Binder edits against large ribosomal subunit protein uL29

The target is large ribosomal subunit protein uL29 from Bacteroidota.

Target sequence: MKTREIKELNNKEIQERMDAEKEHLVRLKLNHSISPLDNPLQIKEVRRTIARFATELRQREINQ

Starting minibinder sequence: SRELLSTMIDFLAAAEQNPDVPVAAVIEMAEDFERNSKDSDIRAVLREIARRGREAKRAGKRIMTDENRPVFDRLRALARRAKAAQ

Computed backbone of the complex, before any changes:
Amino acid sequence: MKTREIKELNNKEIQERMDAEKEHLVRLKLNHSISPLDNPLQIKEVRRTIARFATELRQREINQ
Amino acid sequence: SRELLSTMIDFLAAAEQNPDVPVAAVIEMAEDFERNSKDSDIRAVLREIARRGREAKRAGKRIMTDENRPVFDRLRALARRAKAAQ
Repeated sequence: MKTREIKELNNKEIQERMDAEKEHLVRLKLNHSISPLDNPLQIKEVRRTIARFATELRQREINQ
Repeated sequence: SRELLSTMIDFLAAAEQNPDVPVAAVIEMAEDFERNSKDSDIRAVLREIARRGREAKRAGKRIMTDENRPVFDRLRALARRAKAAQ
């Protein structure tokens, strides 16, 4: 999800999507530990998406 | 959530099937599950698993032992009960 799309969400929606991505990341990590050659690019992209959500929430806190 | 609980159950099944599972992997997974869990009983058991994992790592021992089995069984029971309640 791109930054422009994230800005269209309210704070509750961002938090919900971020929590879902964090749980998805835990699943990807489990799958990777079973098959180490699986999903390395997908883990990186999910981490990036989580970071974009966290950045937007923090920026909204600063801007009030 | 329901997905996280399913992931916990799958993790426990995988560890049971492979007693030689790397201790470092068990520690990391336990810490990831704890960070993403809201259930205080589940979080407490995950902290204990991580603690026992660190002890085993320092001693150069496996974590999937008869001594540690009750803690893993407790997590499985809590995760299954929580999932059934949803």

All structures and binding outcomes here are computed predictions, not measurements.

Trial 1 makes two edits, T7→W and E28→W, on the starting design, which is the template until a better variant replaces it. Binder T7, in helix 1, lies against target V26, R27 and L30 and hydrogen-bonds to R27. Binder E28, in helix 2, forms a salt bridge with target K29. Binding drops sharply, per the model. The variant cannot be placed reliably on the target. Crowding by the indole rings and loss of the polar contacts are both plausible causes, and the two edits cannot be judged separately.

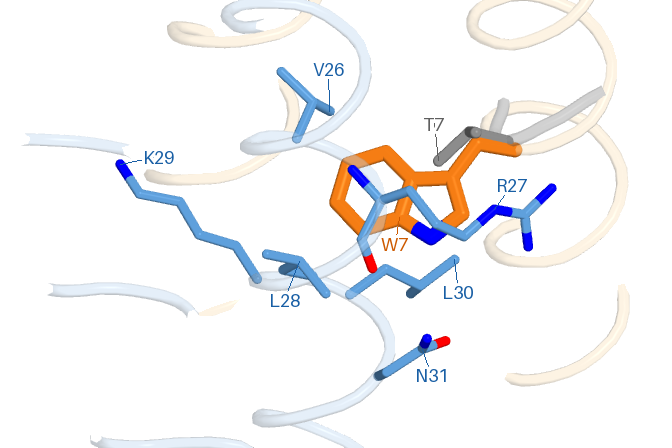
T7→W overlaid on the template's pose near target V26, R27 and L30, with the old side chain gray, the new one orange and target residues blue. These views use one predicted model apiece and draw its polar contacts as dashes; the discussion ignores those that don't recur across predictions.

Trial 2 is N36→W in helix 2, where the asparagine only grazes target K22, E23 and V26. As a result of the edit, much predicted affinity is lost. No dependable binding pose emerges, perhaps because this edge of the interface cannot accommodate a large, rigid ring.

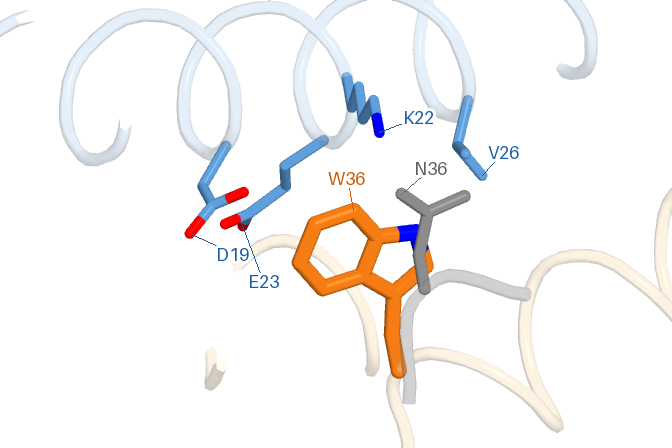
N36→W beside target D19, K22, E23 and V26.

Trial 3 pairs L4→F with T7→S in helix 1. Binder L4 rests on target E23 and V26, one turn from T7 and its hydrogen bond to target R27. The variant is predicted to be a far worse binder than the template, and its contacts are uncertain. Serine keeps a hydroxyl but gives up threonine's methyl group, while phenylalanine adds bulk, so either could upset the fit.

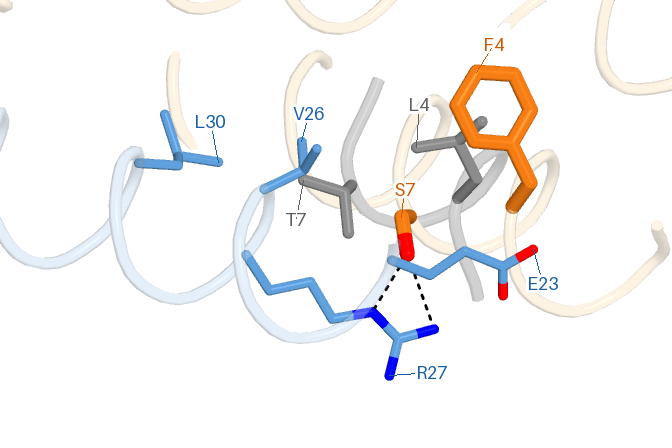
L4→F and T7→S with target E23, V26, R27 and L30.

Trial 4 is D10→L, at a helix 1 aspartate that forms a salt bridge with target R27. In the prediction, this binder badly underperforms the template. It has no well-defined position on the target. Leucine cannot pair with arginine's positive charge, which suggests that the salt bridge helps hold helix 1 in place.

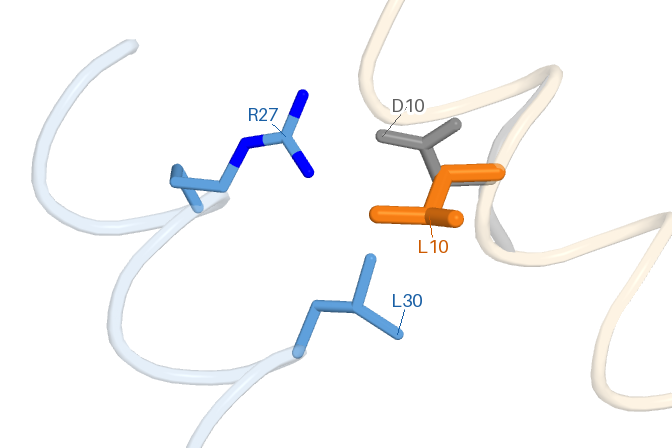
D10→L overlaid on the template's pose, with target R27 and L30.

Trial 5 combines N36→H and A44→S. Binder N36 lightly brushes target K22, E23 and V26, while binder A44, in helix 3, has no consistent contact. Computed affinity is greatly diminished versus the template, and the bound arrangement is unresolved. A poor fit for rings at position 36 would agree with trial 2, although serine might also destabilize helix 3.

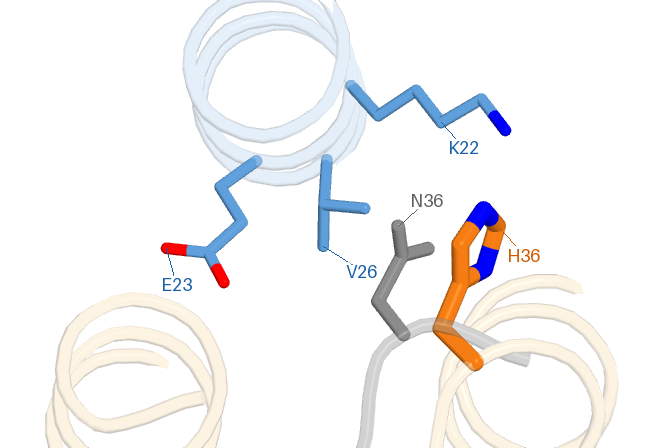
N36→H beside target K22, E23 and V26.

Trial 6 applies L4→V and E28→K, changing the leucine that sits on target E23 and V26 and the glutamate that pairs with target K29. The variant's affinity is estimated to be far lower than the template's. The model offers no trustworthy contacts. The new lysine may repel target K29, and valine may not reach as far as leucine, but neither effect is isolated.

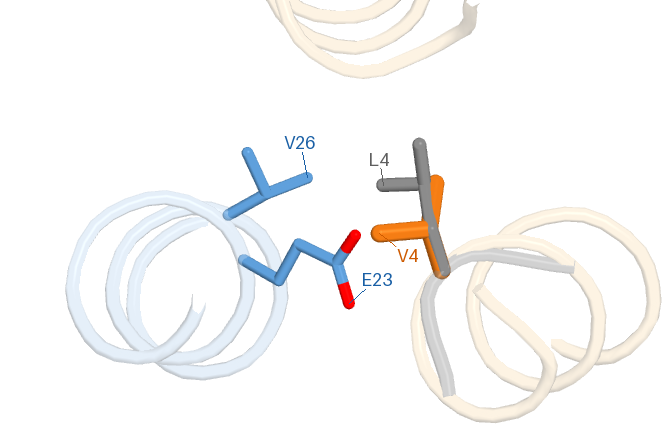
L4→V overlaid on the template's pose, with target E23 and V26.

Trial 7 tries D10→F, again at the salt-bridge partner of target R27. Modelled binding falls steeply, and the binder's placement is uncertain. Aromatic and aliphatic replacements fare alike here, so the missing negative charge is the simplest shared explanation.

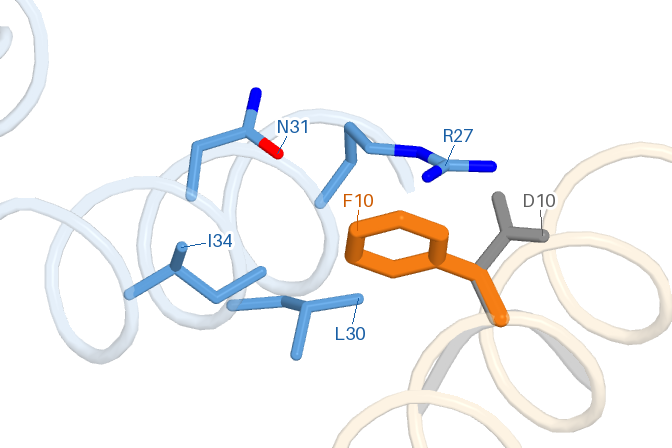
D10→F overlaid on the template's pose, with target R27, L30, N31 and I34.

Trial 8 makes E3→R and P22→K. Binder E3, in helix 1, sits near the like-charged target E23, and binder P22 is a loop residue with no regular target contact. With these edits, predicted affinity is lost. The pose is too uncertain to show whether the arginine pairs with target E23. Any gain from reversing the charge may be offset by nearby target R27, or by a looser loop without its proline.

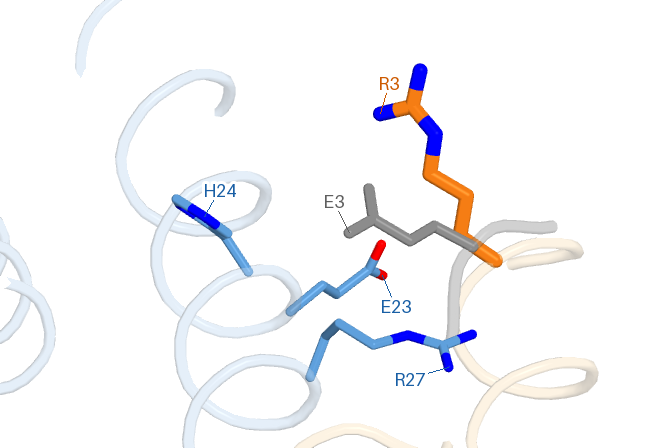
E3→R near target E23, H24 and R27.

Trial 9 is A14→L in helix 1, where alanine just reaches target I34. The variant is expected to be a worse binder than the template. It yields no reliable complex. Leucine would seem a natural partner for isoleucine, but the gap may only suit a small side chain.

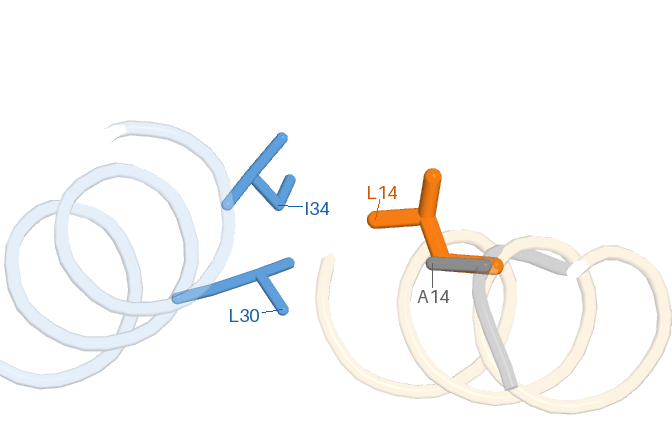
A14→L with target L30 and I34.

Trial 10 is V21→I, at a binder loop residue that makes no consistent contact with the target. This binder is predicted to outbind the template. Isoleucine makes no consistent contact either, though binder E3 is no longer close to the negative charge of target E23. A small shift that eases this repulsion is possible, but no direct contact explains the gain. V21→I is carried forward in the new template.

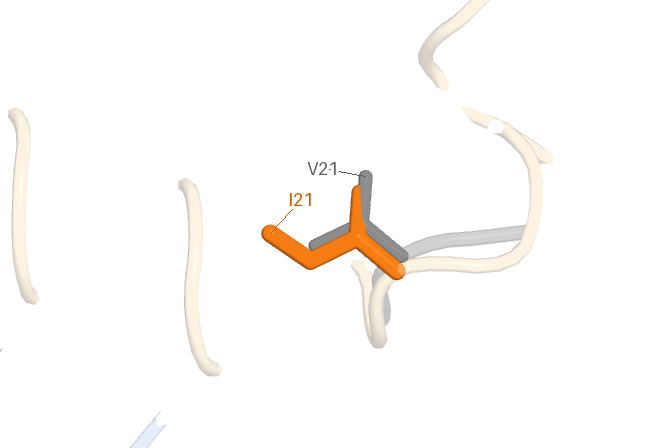
V21→I in the binder loop, with no target residue near enough to draw.

Trial 11 makes M29→I and N36→L, both in helix 2. Binder M29 lies on target K29 and L30, and binder N36 now skims target K22 and V26. Predicted affinity is improved over the template. Binder I29 keeps methionine's partners, and binder L36 settles against target K22 and E23, plausibly on the nonpolar stems of their side chains.

Other contacts shift too. Binder D10 gains packing with target R27, binder I21 reaches target S33, and binder E3 is back near target E23. Binder L4 and T7 lose their packing with target V26, and T7 also with target L30. The helices appear to reseat, and neither edit can take sole credit. Both join the template.

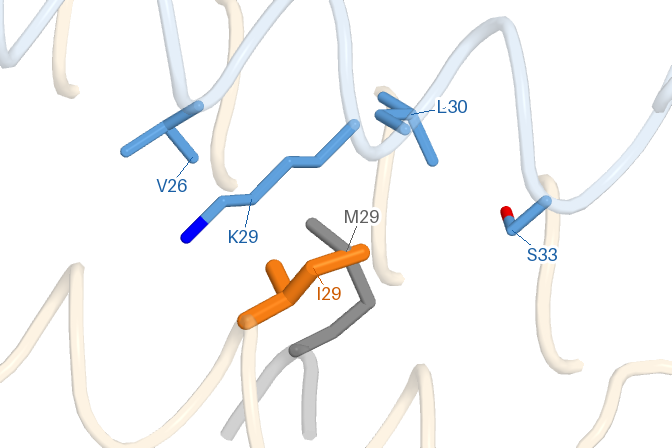
M29→I among target V26, K29, L30 and S33.

Trial 12 is D32→R in helix 2, where aspartate leans on target V26 and forms a salt bridge with target K29. Affinity is estimated to be far below the template's, with no dependable pose. Arginine probably turns an attraction to that lysine into repulsion, while also needing more room.

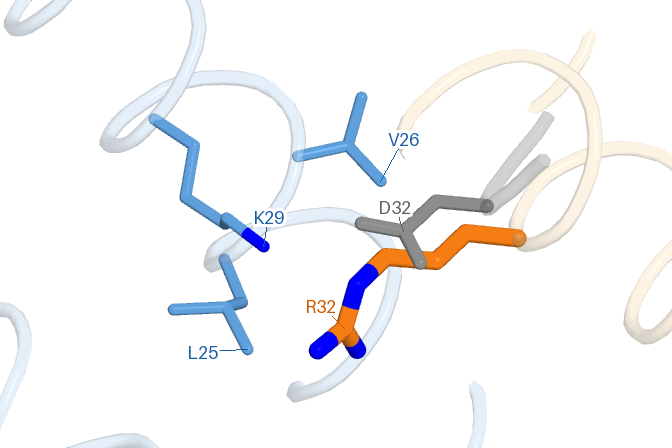
D32→R with target L25, V26 and K29.

Trial 13 tries T7→Q. In the current template, binder T7 both touches target R27 and hydrogen-bonds to it. Binding drops heavily, according to the model, and the new contacts cannot be assigned. Glutamine can form hydrogen bonds, so polarity alone seems insufficient, and its longer chain may put the polar group out of position.

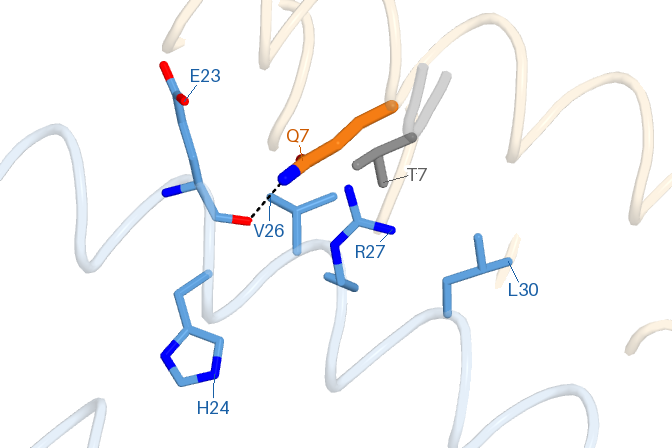
T7→Q among target E23, H24, V26, R27 and L30.

Trial 14 is T7→Y, at the same threonine next to target R27. The edit costs a large part of the predicted affinity. The binder again has no clear placement. Tyrosine carries its hydroxyl at the far end of a ring that is probably too large for the space between the helices.

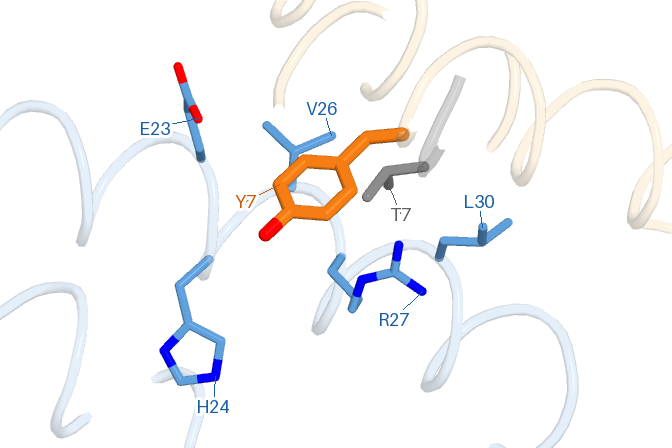
T7→Y among target E23, H24, V26, R27 and L30.

Trial 15 combines L4→I and F11→Y in helix 1. Binder L4 contacts target E23, and binder F11 lies against target L30. The variant is modelled as a far worse binder than the template. Both new residues keep those partners, while binder D10 loses its packing with target R27. So small a change in contacts does not readily explain so large a drop. Altered branching at position 4, or a hydroxyl near the nonpolar target L30, could contribute.

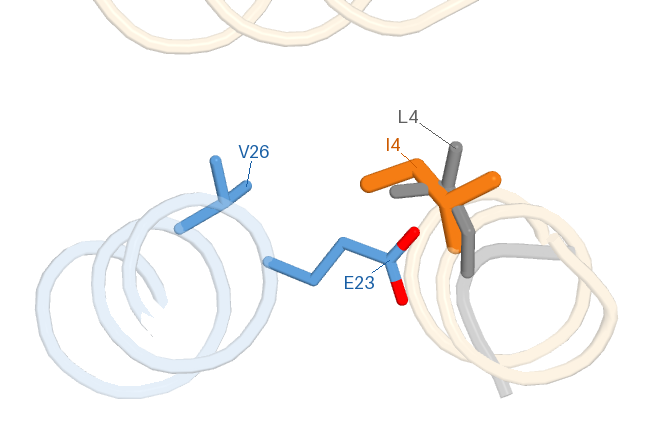
L4→I beside target E23 and V26.

Trial 16 is L12→V, at a helix 1 position with no regular target contact. The binder with this edit outperforms the template in predicted binding. Valine has no regular contact either, so the interface does not account for the result, and an effect on the binder's own packing is only a guess. L12→V joins the template.

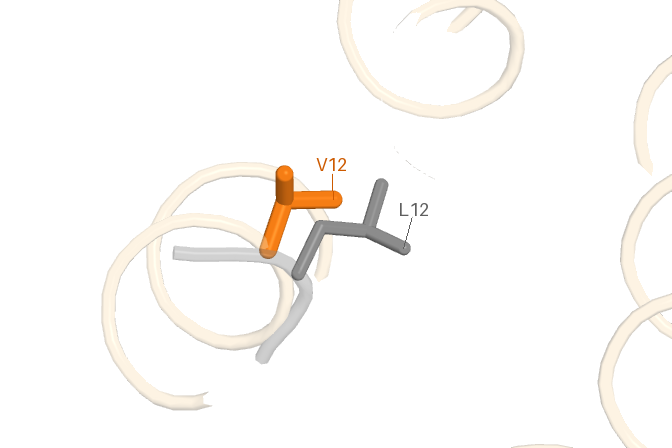
L12→V in binder helix 1, with no target residue near enough to draw.

Trial 17 is T7→H, replacing the threonine that rests on target R27 and hydrogen-bonds to it. Computed affinity is much diminished versus the template. Histidine still touches that arginine, but the hydrogen bond is gone. Together with the other edits at position 7, this suggests a need for a compact side chain with a precisely placed hydroxyl.

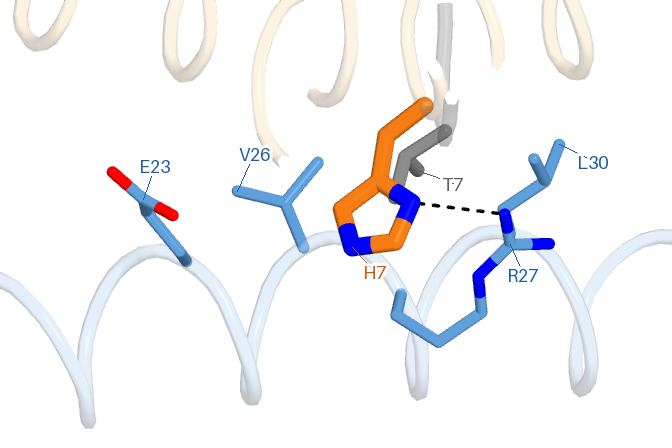
T7→H with target E23, V26, R27 and L30.

Trial 18 is A14→Y, at an alanine that now sits against target I34. The variant's affinity is estimated to be much lower than the template's. Tyrosine contacts target S33 and I34 and hydrogen-bonds to the backbone of S33. However, packing is lost between binder D10 and target R27, and between binder I21 and target S33. As may happen with leucine here, the extra bulk seems to disturb the wider fit, outweighing the new contacts.

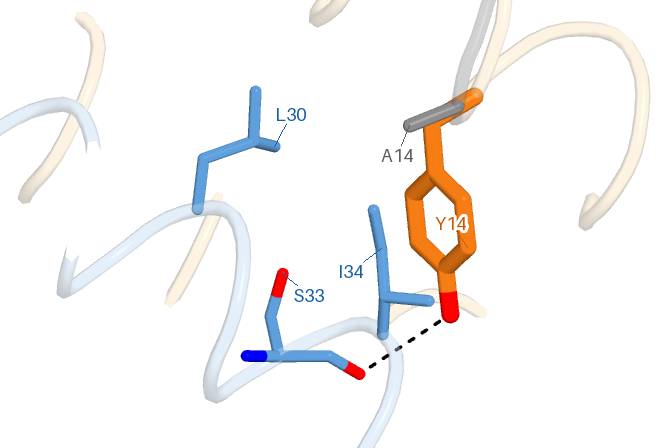
A14→Y with target L30, S33 and I34.

The best design overall is the template from trial 16, carrying L12→V, V21→I, M29→I and N36→L. It is predicted to bind far better than the start, and its interface is modelled with confidence.

Final sequence: SRELLSTMIDFVAAAEQNPDIPVAAVIEIAEDFERLSKDSDIRAVLREIARRGREAKRAGKRIMTDENRPVFDRLRALARRAKAAQ

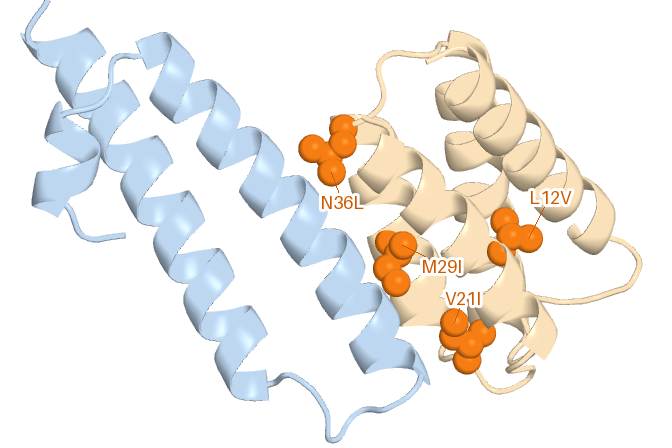
The whole final complex, with the target pale blue, the binder pale orange and side chains that differ from the start as orange spheres.

The predictions favor a binder that lays two helices along the target's helical stretch from K22 to I34 and meets its positive charges with acidic side chains. Binder D10 pairs with target R27, and binder E28 and D32 pair with target K29. Single edits support the roles of D10 and D32, while E28 changes only alongside other positions. At binder position 7, threonine and its hydrogen bond to target R27 are preferred over every replacement tried, though serine and tryptophan appear only in paired edits.

Around these polar contacts, the favored design uses nonpolar side chains: binder L4 on target E23, binder F33 on target V26, binder F11 and I29 on target L30, and binder L36 on target K22 and E23. A small alanine at binder position 14 suits target I34. Binder I21 and V12 also improve predicted binding, for reasons the contacts leave open. The predictions argue against hydrophobic replacements for binder D10, positive charge facing target K29, larger side chains at binder positions 7 and 14, and rings at binder position 36.